# Designing a nanobody against an ArsR family regulator from Staphylothermus

The target, an ArsR family transcriptional regulator from Staphylothermus (possibly a single domain of it): MDIRRVLESENDPDKLLGDILRVLAMYRKLWVSEIISEIASLRKTLGEEEVGEEQVREALYKLMNENIVVGDRRTRTTFRGSVEEYLVELNITSDLANLINRDERLRKYLTEKYEALKQLSEK

The starting nanobody: EVQLVESGGGLVQPGGSLRLSCTTSTSIFSIYLLGWYRQAPGKQRELVASIDLFGGTNYADSMKGRFTISRDNARNTVFLEMNNLTTEDTAVYYCNAFRFVRLRGAATYWGQGTQVTVSS

A model of the two together, with the target as the first chain:
């Protein structure tokens, strides 16, 4: 997988692969359900159409199969009881870190997210 | 949990220079905003400079041109270079980190501070 091409893509499915990388770069570790939620937040913040949950799962499994992310299958306690879910972590290399540091889509998302939080705290 | 350790403070003469550093316990890449604040006795803590993940900087007006912030992601370190110091720069300087956290927005972390004293 060409990570640079993925992060530069403006079209799904490569854009979705890139968004998973962006989201995991922000948080280091996320449950699959949290990744789905953060992708929805990212797309909404940038004024874009939502992506289906199954599309996110398929993209995530592709990243796992290529060892770009590492999934650790764990038992998670929910309100309805215990479920098994992957806790996912990004395998950060120097090259990936450099690409993320230059990623305009993530810059826009994080800038808007930060400004929104700052406005709320200034009331 | 993020721990921040400052170093480089001390006593300098007016017109002198100091370089402060702050090392983080986690990858600096995962921290959106790093910065330096200062607090002189009897005054409120104030921003000195900040730098975001993408290299965007923000300086308080009074520090413009005298102070330079930078970050070294490979060393998990943020720096503050302070030049042309005056007695008004005497304060405890604090490293500050802001990161986004899961589903709750954000967390802020502070170092213990390092004393900078400008005196002849």
């Amino acid at each position: 997988m060409d990570i640079r091409r993925v992060l530069e893509s403006e079209n799904d499915p490569d854009k979705l692969l890139g968004d998973i990388l962006r989201v995991l770069a922000m948080y280091r570790k996320l449950w699959v359900s949290e990744i789905i939620s953060e992708i929805a937040s990212l797309r909404k913040t940038l004024g874009e159409e939502e992506v289906g949950e199954e599309q996110v799962r398929e993209a995530l499994y592709k990243l796992m199969n290529e060892n770009i992310v590492v999934g650790d299958r764990r038992t998670r306690t929910t309100f309805r009881g215990s479920v098994e879910e992957y806790l996912v972590e990004l395998n950060i290399t120097s090259d990936l870190a450099n690409l993320i540091n230059r990623d305009e889509r993530l810059r826009k998302y994080l800038t808007e997210k930060y400004e929104a939080l700052k406005q709320l705290s200034e009331k | 949990e993020v721990q921040l350790v400052e170093s480089g403070g001390g006593l300098v003469q007016p017109g002198g220079s100091l370089r402060l550093s702050c090392t983080t316990s986690t990858s600096i890449f995962s921290i959106y905003l790093l910065g330096w604040y200062r607090q002189a006795p009897g005054k409120q803590r104030e921003l000195v400079a900040s730098i975001d993940l993408f290299g965007g900087t923000n300086y308080a007006d009074s520090m413009k041109g005298r102070f330079t912030i930078s970050r070294d992601n490979a060393r998990n370190t943020v720096f503050l270079e302070m030049n042309n110091l005056t007695t008004e720069d005497t304060a405890v300087y604090y490293c500050n980190a802001f990161r986004f956290v899961r589903l709750r927005g954000a967390a802020t972390y502070w170092g213990q501070g390092t004393q900078v004293t400008v005196s002849s």

The site was mostly helical. The target's Leu110, Tyr114 and Leu117 offered a greasy surface to the binder's Tyr32, Leu33, Phe98 and Phe100. Nearby, binder Phe54 lay against target residues between Asn101 and Leu110, binder Phe29 covered Ala25, Ile92, Ala97 and Ile100, and binder Arg102 paired with Glu34.

Every structure and outcome here reflects a prediction of the interface, not a laboratory measurement. Residues are numbered sequentially along each chain rather than by an antibody scheme. The starting nanobody served as the first lead.

## 1. Leu33Phe and Leu103Val

Carrying Leu33Phe and Leu103Val, the modelled complex appeared much less stable than the current lead. In CDR1, Phe33 rested on the target's Tyr114 just as leucine had. In CDR3, Leu103 had only grazed the target's Glu34 and Glu38, and valine made no lasting contact. Such small differences did not explain the drop, and both changes were discarded.

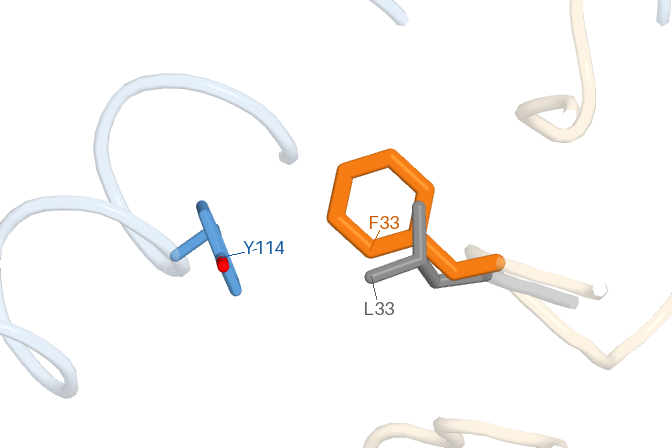
Leu33Phe beside target Tyr114, with the old side chain in gray, the new one in orange and the target's residues in blue. Only one of the repeated predictions is pictured each time, with dashes for its possible hydrogen bonds; the description keeps to bonds found in a majority of the models.

## 2. Tyr32Trp and Gly105Phe

With Tyr32Trp and Gly105Phe, predicted binding decreased sharply from the current lead. The larger ring at CDR1 position 32 kept the target's Leu110 and Tyr114 and also reached Thr111. In CDR3, Gly105 had brushed the target's Leu117, whereas phenylalanine found no stable partner. Tryptophan may have fitted poorly, or the loop may have needed glycine's flexibility; the two could not be separated.

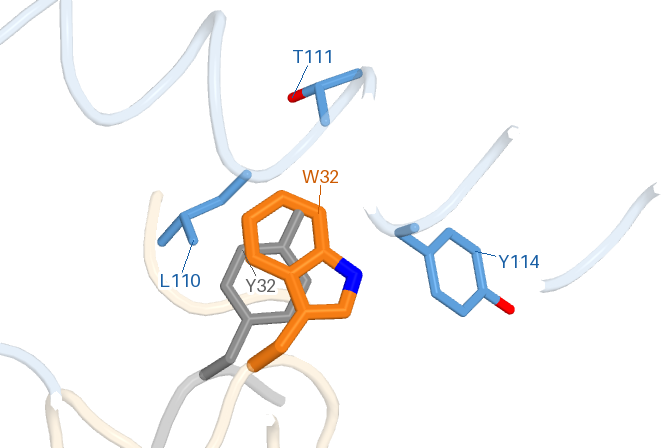
Tyr32Trp with target Leu110, Thr111 and Tyr114.

## 3. Tyr32Val

If tested, Tyr32Val would be expected to come out far behind the current lead. The variant could not be placed reliably on the target, so there were no new contacts to read. A short, branched side chain probably could not span the target's Leu110 and Tyr114 as tyrosine's flat ring had.

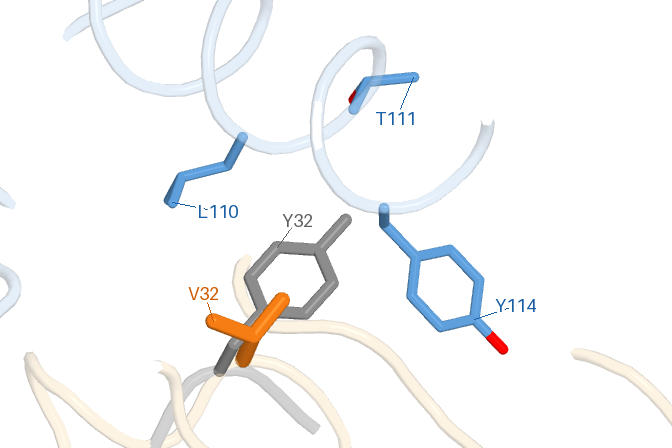
Tyr32Val with target Leu110, Thr111 and Tyr114.

## 4. Phe100Val and Val101Tyr

With Phe100Val and Val101Tyr in CDR3, the complex was predicted to be far less stable than the current lead, and its arrangement became uncertain. Phe100 had nestled among the target's Met26, Tyr27, Leu110, Lys113, Tyr114 and Leu117, while Val101 had only skimmed Tyr27. Shrinking such a well-surrounded ring was the likelier cause, although the new tyrosine could have contributed.

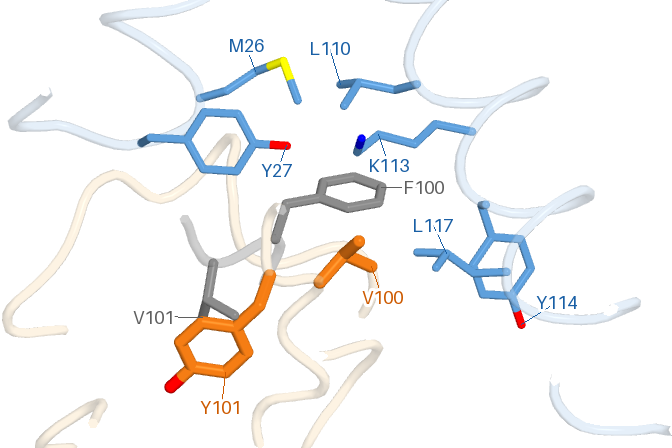
Phe100Val and Val101Tyr with target Met26, Tyr27, Leu110, Lys113, Tyr114 and Leu117.

## 5. Ser30Gly and Phe54Met

Ser30Gly with Phe54Met lowered predicted binding relative to the current lead. In CDR1, glycine retained serine's faint contact with the target's Ala25 and Met26 but not Arg28. In CDR2, Met54 kept the target's Asn101, Leu106 and Arg107, but exchanged Leu110 for Arg102 and Asp103. Trading a hydrophobic partner for charged ones may have been costly, though neither change was isolated.

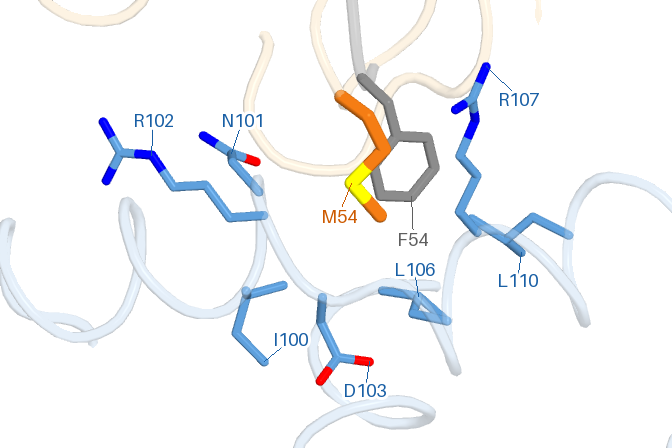
Phe54Met with target Asn101, Arg102, Asp103, Leu106, Arg107 and Leu110.

## 6. Phe29Arg

Phe29Arg should, by prediction, come out about level with the current lead. Arginine at this CDR1 position kept the target's Ala97 but gave up Ala25, Ile92 and Ile100. Elsewhere, binder Phe100 lost Met26, and binder Arg102 came near the target's similarly charged Arg76. The contacts did not explain why this cost so little, but a ring at 29 seemed dispensable. The lead kept phenylalanine.

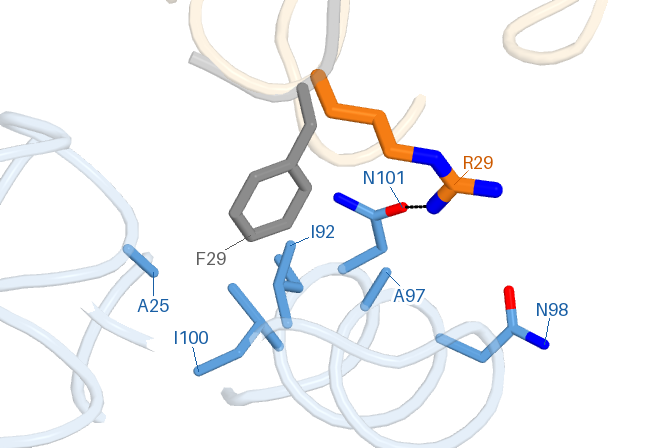
Phe29Arg with target Ala25, Ile92, Ala97 and Ile100.

## 7. Phe100Asn

Carrying Phe100Asn, the modelled complex looked much less stable than the current lead. No dependable binding arrangement emerged. This time the change stood alone, which pointed directly to the importance of Phe100. A small polar amide presumably could not fill the largely hydrophobic space between the target's Met26, Tyr27 and the helix bearing Tyr114.

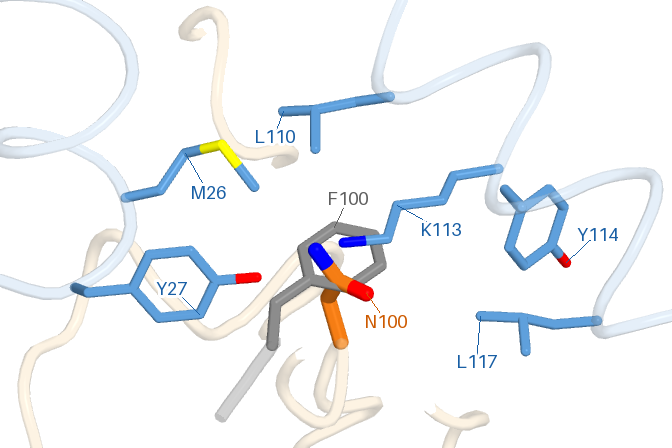
Phe100Asn with target Met26, Tyr27, Leu110, Lys113, Tyr114 and Leu117.

## 8. Ser30His

For Ser30His, predicted binding increased over the current lead. Serine had hardly reached the target, whereas histidine lay against Ala25, Tyr27 and Arg28 and hydrogen-bonded to the backbone of Ala25 and Tyr27. Backbone groups at the end of a helix often lack partners, and a ring offering both surface and hydrogen bonds plausibly suited this spot. This design became the lead.

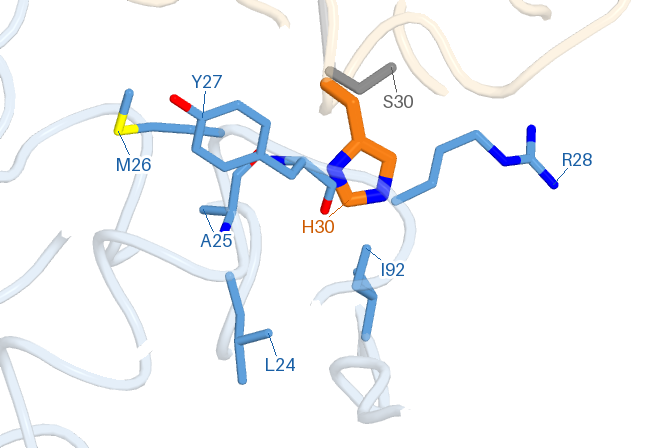
Ser30His with target Ala25, Tyr27 and Arg28.

## 9. His30Met and Phe100Ile

In a test, His30Met with Phe100Ile would be expected to fall well behind the current lead. Met30 touched only the target's Tyr27 and lost histidine's hydrogen bonds. Ile100 held Tyr27, Lys113, Tyr114 and Leu117 but no longer reached Met26 or Leu110. Binder Phe29 also left Ala25, and binder Leu53 lost its backbone hydrogen bond to Asn101. Either change could have loosened the interface, and neither was kept.

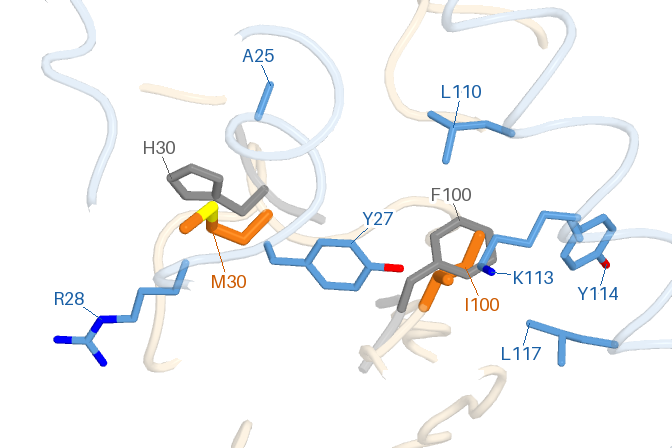
His30Met and Phe100Ile with target Ala25, Tyr27, Arg28, Leu110, Lys113, Tyr114 and Leu117.

## 10. Phe54Leu

With Phe54Leu, the computed complex appeared less stable than the current lead. Leucine kept the target's Asn101 and Arg107, adding a backbone hydrogen bond to the latter, but lost Leu106 and Leu110. Binder Leu53 picked up Leu110 while losing its bond to Asn101, and binder His30 gained one to the Leu24 backbone. These gains apparently fell short. Like methionine, leucine at 54 missed Leu110, suggesting that the ring's reach mattered.

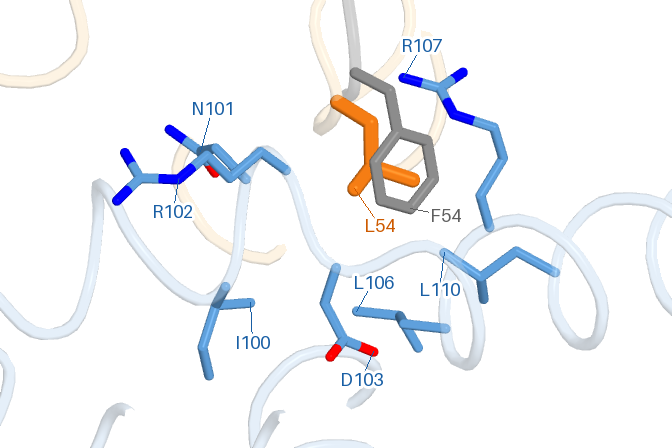
Phe54Leu with target Asn101, Leu106, Arg107 and Leu110.

## 11. Phe29Ile and Leu103Glu

Phe29Ile with Leu103Glu raised predicted binding above the current lead. Ile29 kept the target's Ile92 and Ala97 while releasing Ala25 and Ile100. Position 103 had no persistent target contact before or after. Around them, binder Leu53 took up Ile100, framework Asn73 met Ala97, and CDR3 Arg99 hydrogen-bonded to the Tyr27 backbone. The smaller residue at 29 may have let the nanobody settle closer, but the credit could not be divided. Both changes were carried forward.

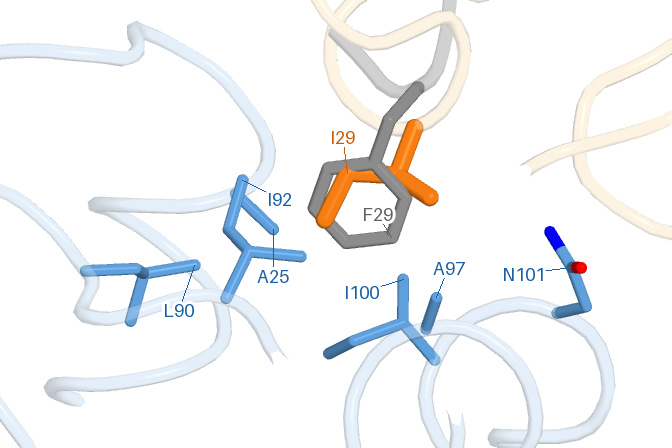
Phe29Ile with target Ala25, Ile92, Ala97 and Ile100.

## 12. Arg99Pro

If tested, Arg99Pro would be expected to trail the current lead by a wide margin. The prediction no longer settled on a trustworthy complex. Proline cannot donate the hydrogen bond that Arg99 had made to the target's Tyr27 backbone, and its rigid ring may also have distorted CDR3 right beside Phe100.

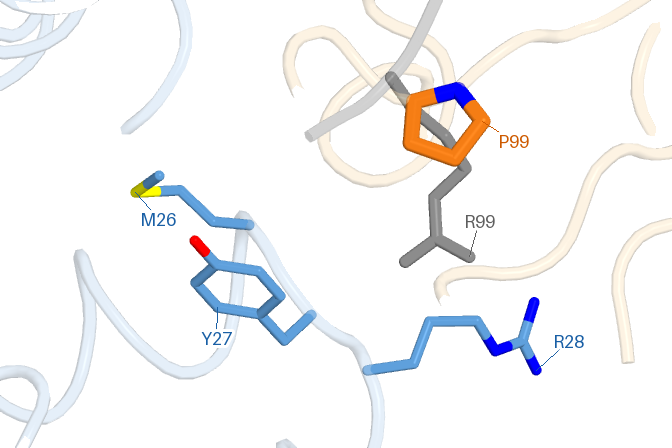
Arg99Pro with target Met26, Tyr27 and Arg28.

## 13. Leu33Tyr

Carrying Leu33Tyr, the modelled complex appeared about as stable as the current lead. Tyrosine leaned on the target's Tyr114 as leucine had, and binder Arg71 gained contact with Asn101. Position 33 could apparently hold a ring, so bulk there was an unconvincing explanation for design 1, though that had a different background. Leucine stayed.

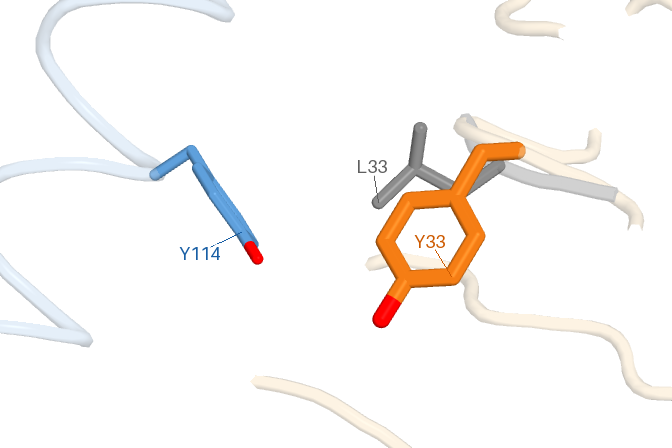
Leu33Tyr beside target Tyr114.

## 14. Leu53Tyr and Phe54Asn

With Leu53Tyr and Phe54Asn, predicted binding fell steeply from the current lead. The variant could not be positioned with confidence. Leu53 had covered the target's Ile100 and made a backbone hydrogen bond to Asn101, while Phe54 had lain on Asn101, Leu106, Arg107 and Leu110. Losing that ring fitted the earlier results at 54, but a bulkier residue at 53 may also have interfered.

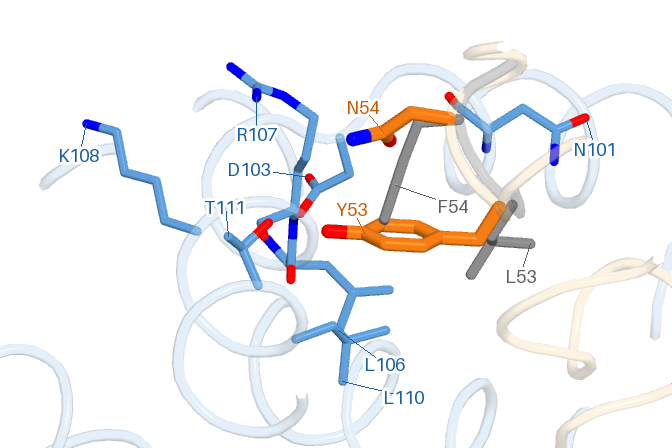
Leu53Tyr and Phe54Asn, laid onto the earlier design's pose, with target Asn101, Leu106, Arg107 and Leu110.

## 15. Gly56Ser

Gly56Ser would be expected to test roughly level with the current lead. Neither residue at this CDR2 position engaged the target consistently, so a small side chain probably had little to gain or disturb. Glycine was retained.

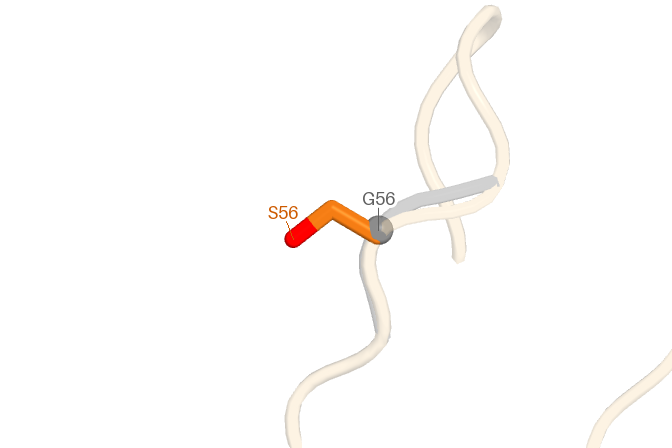
Gly56Ser, with no target residue close enough to be drawn.

## What this target wants from a binder

The best overall was design 11, which carried Phe29Ile, Ser30His and Leu103Glu. It had a confidently modelled interface and was predicted to bind far better than the starting nanobody.

Its sequence: EVQLVESGGGLVQPGGSLRLSCTTSTSIIHIYLLGWYRQAPGKQRELVASIDLFGGTNYADSMKGRFTISRDNARNTVFLEMNNLTTEDTAVYYCNAFRFVRERGAATYWGQGTQVTVSS

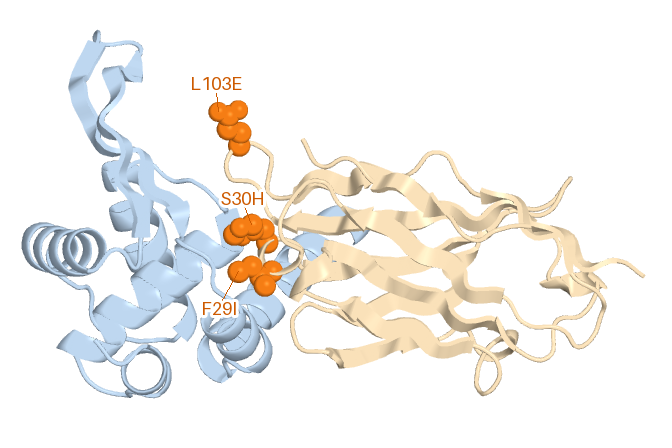
The whole final complex, with the target pale blue, the binder pale orange and the side chains that differ from the start as orange spheres.

The predictions favored an aromatic core on the binder: Phe100 between the target's Met26 and the Leu110 to Leu117 surface, Tyr32 across Leu110 and Tyr114, and Phe54 reaching Leu106 and Leu110. Binder Leu33 and Phe98 added packing on Tyr114.

Around that core, they favored polar side chains able to meet the target's backbone. In the final model, binder His30 bonded to Ala25 and Arg99 to Tyr27. Binder Leu53 and Asn73 hydrogen-bonded to the target's Asn101, and binder Arg102 formed salt bridges with Glu34 and Glu38, although 73 and 102 were never varied. Binder positions 29, 33 and 56 looked more forgiving, and isoleucine at 29 was favored together with glutamate at 103.

The predictions argued against smaller or polar replacements for the binder's rings at 32, 54 and 100, and against proline at 99. Added bulk was no sure remedy either: the design with tryptophan at 32 touched more of the target there, yet was predicted to bind much less well.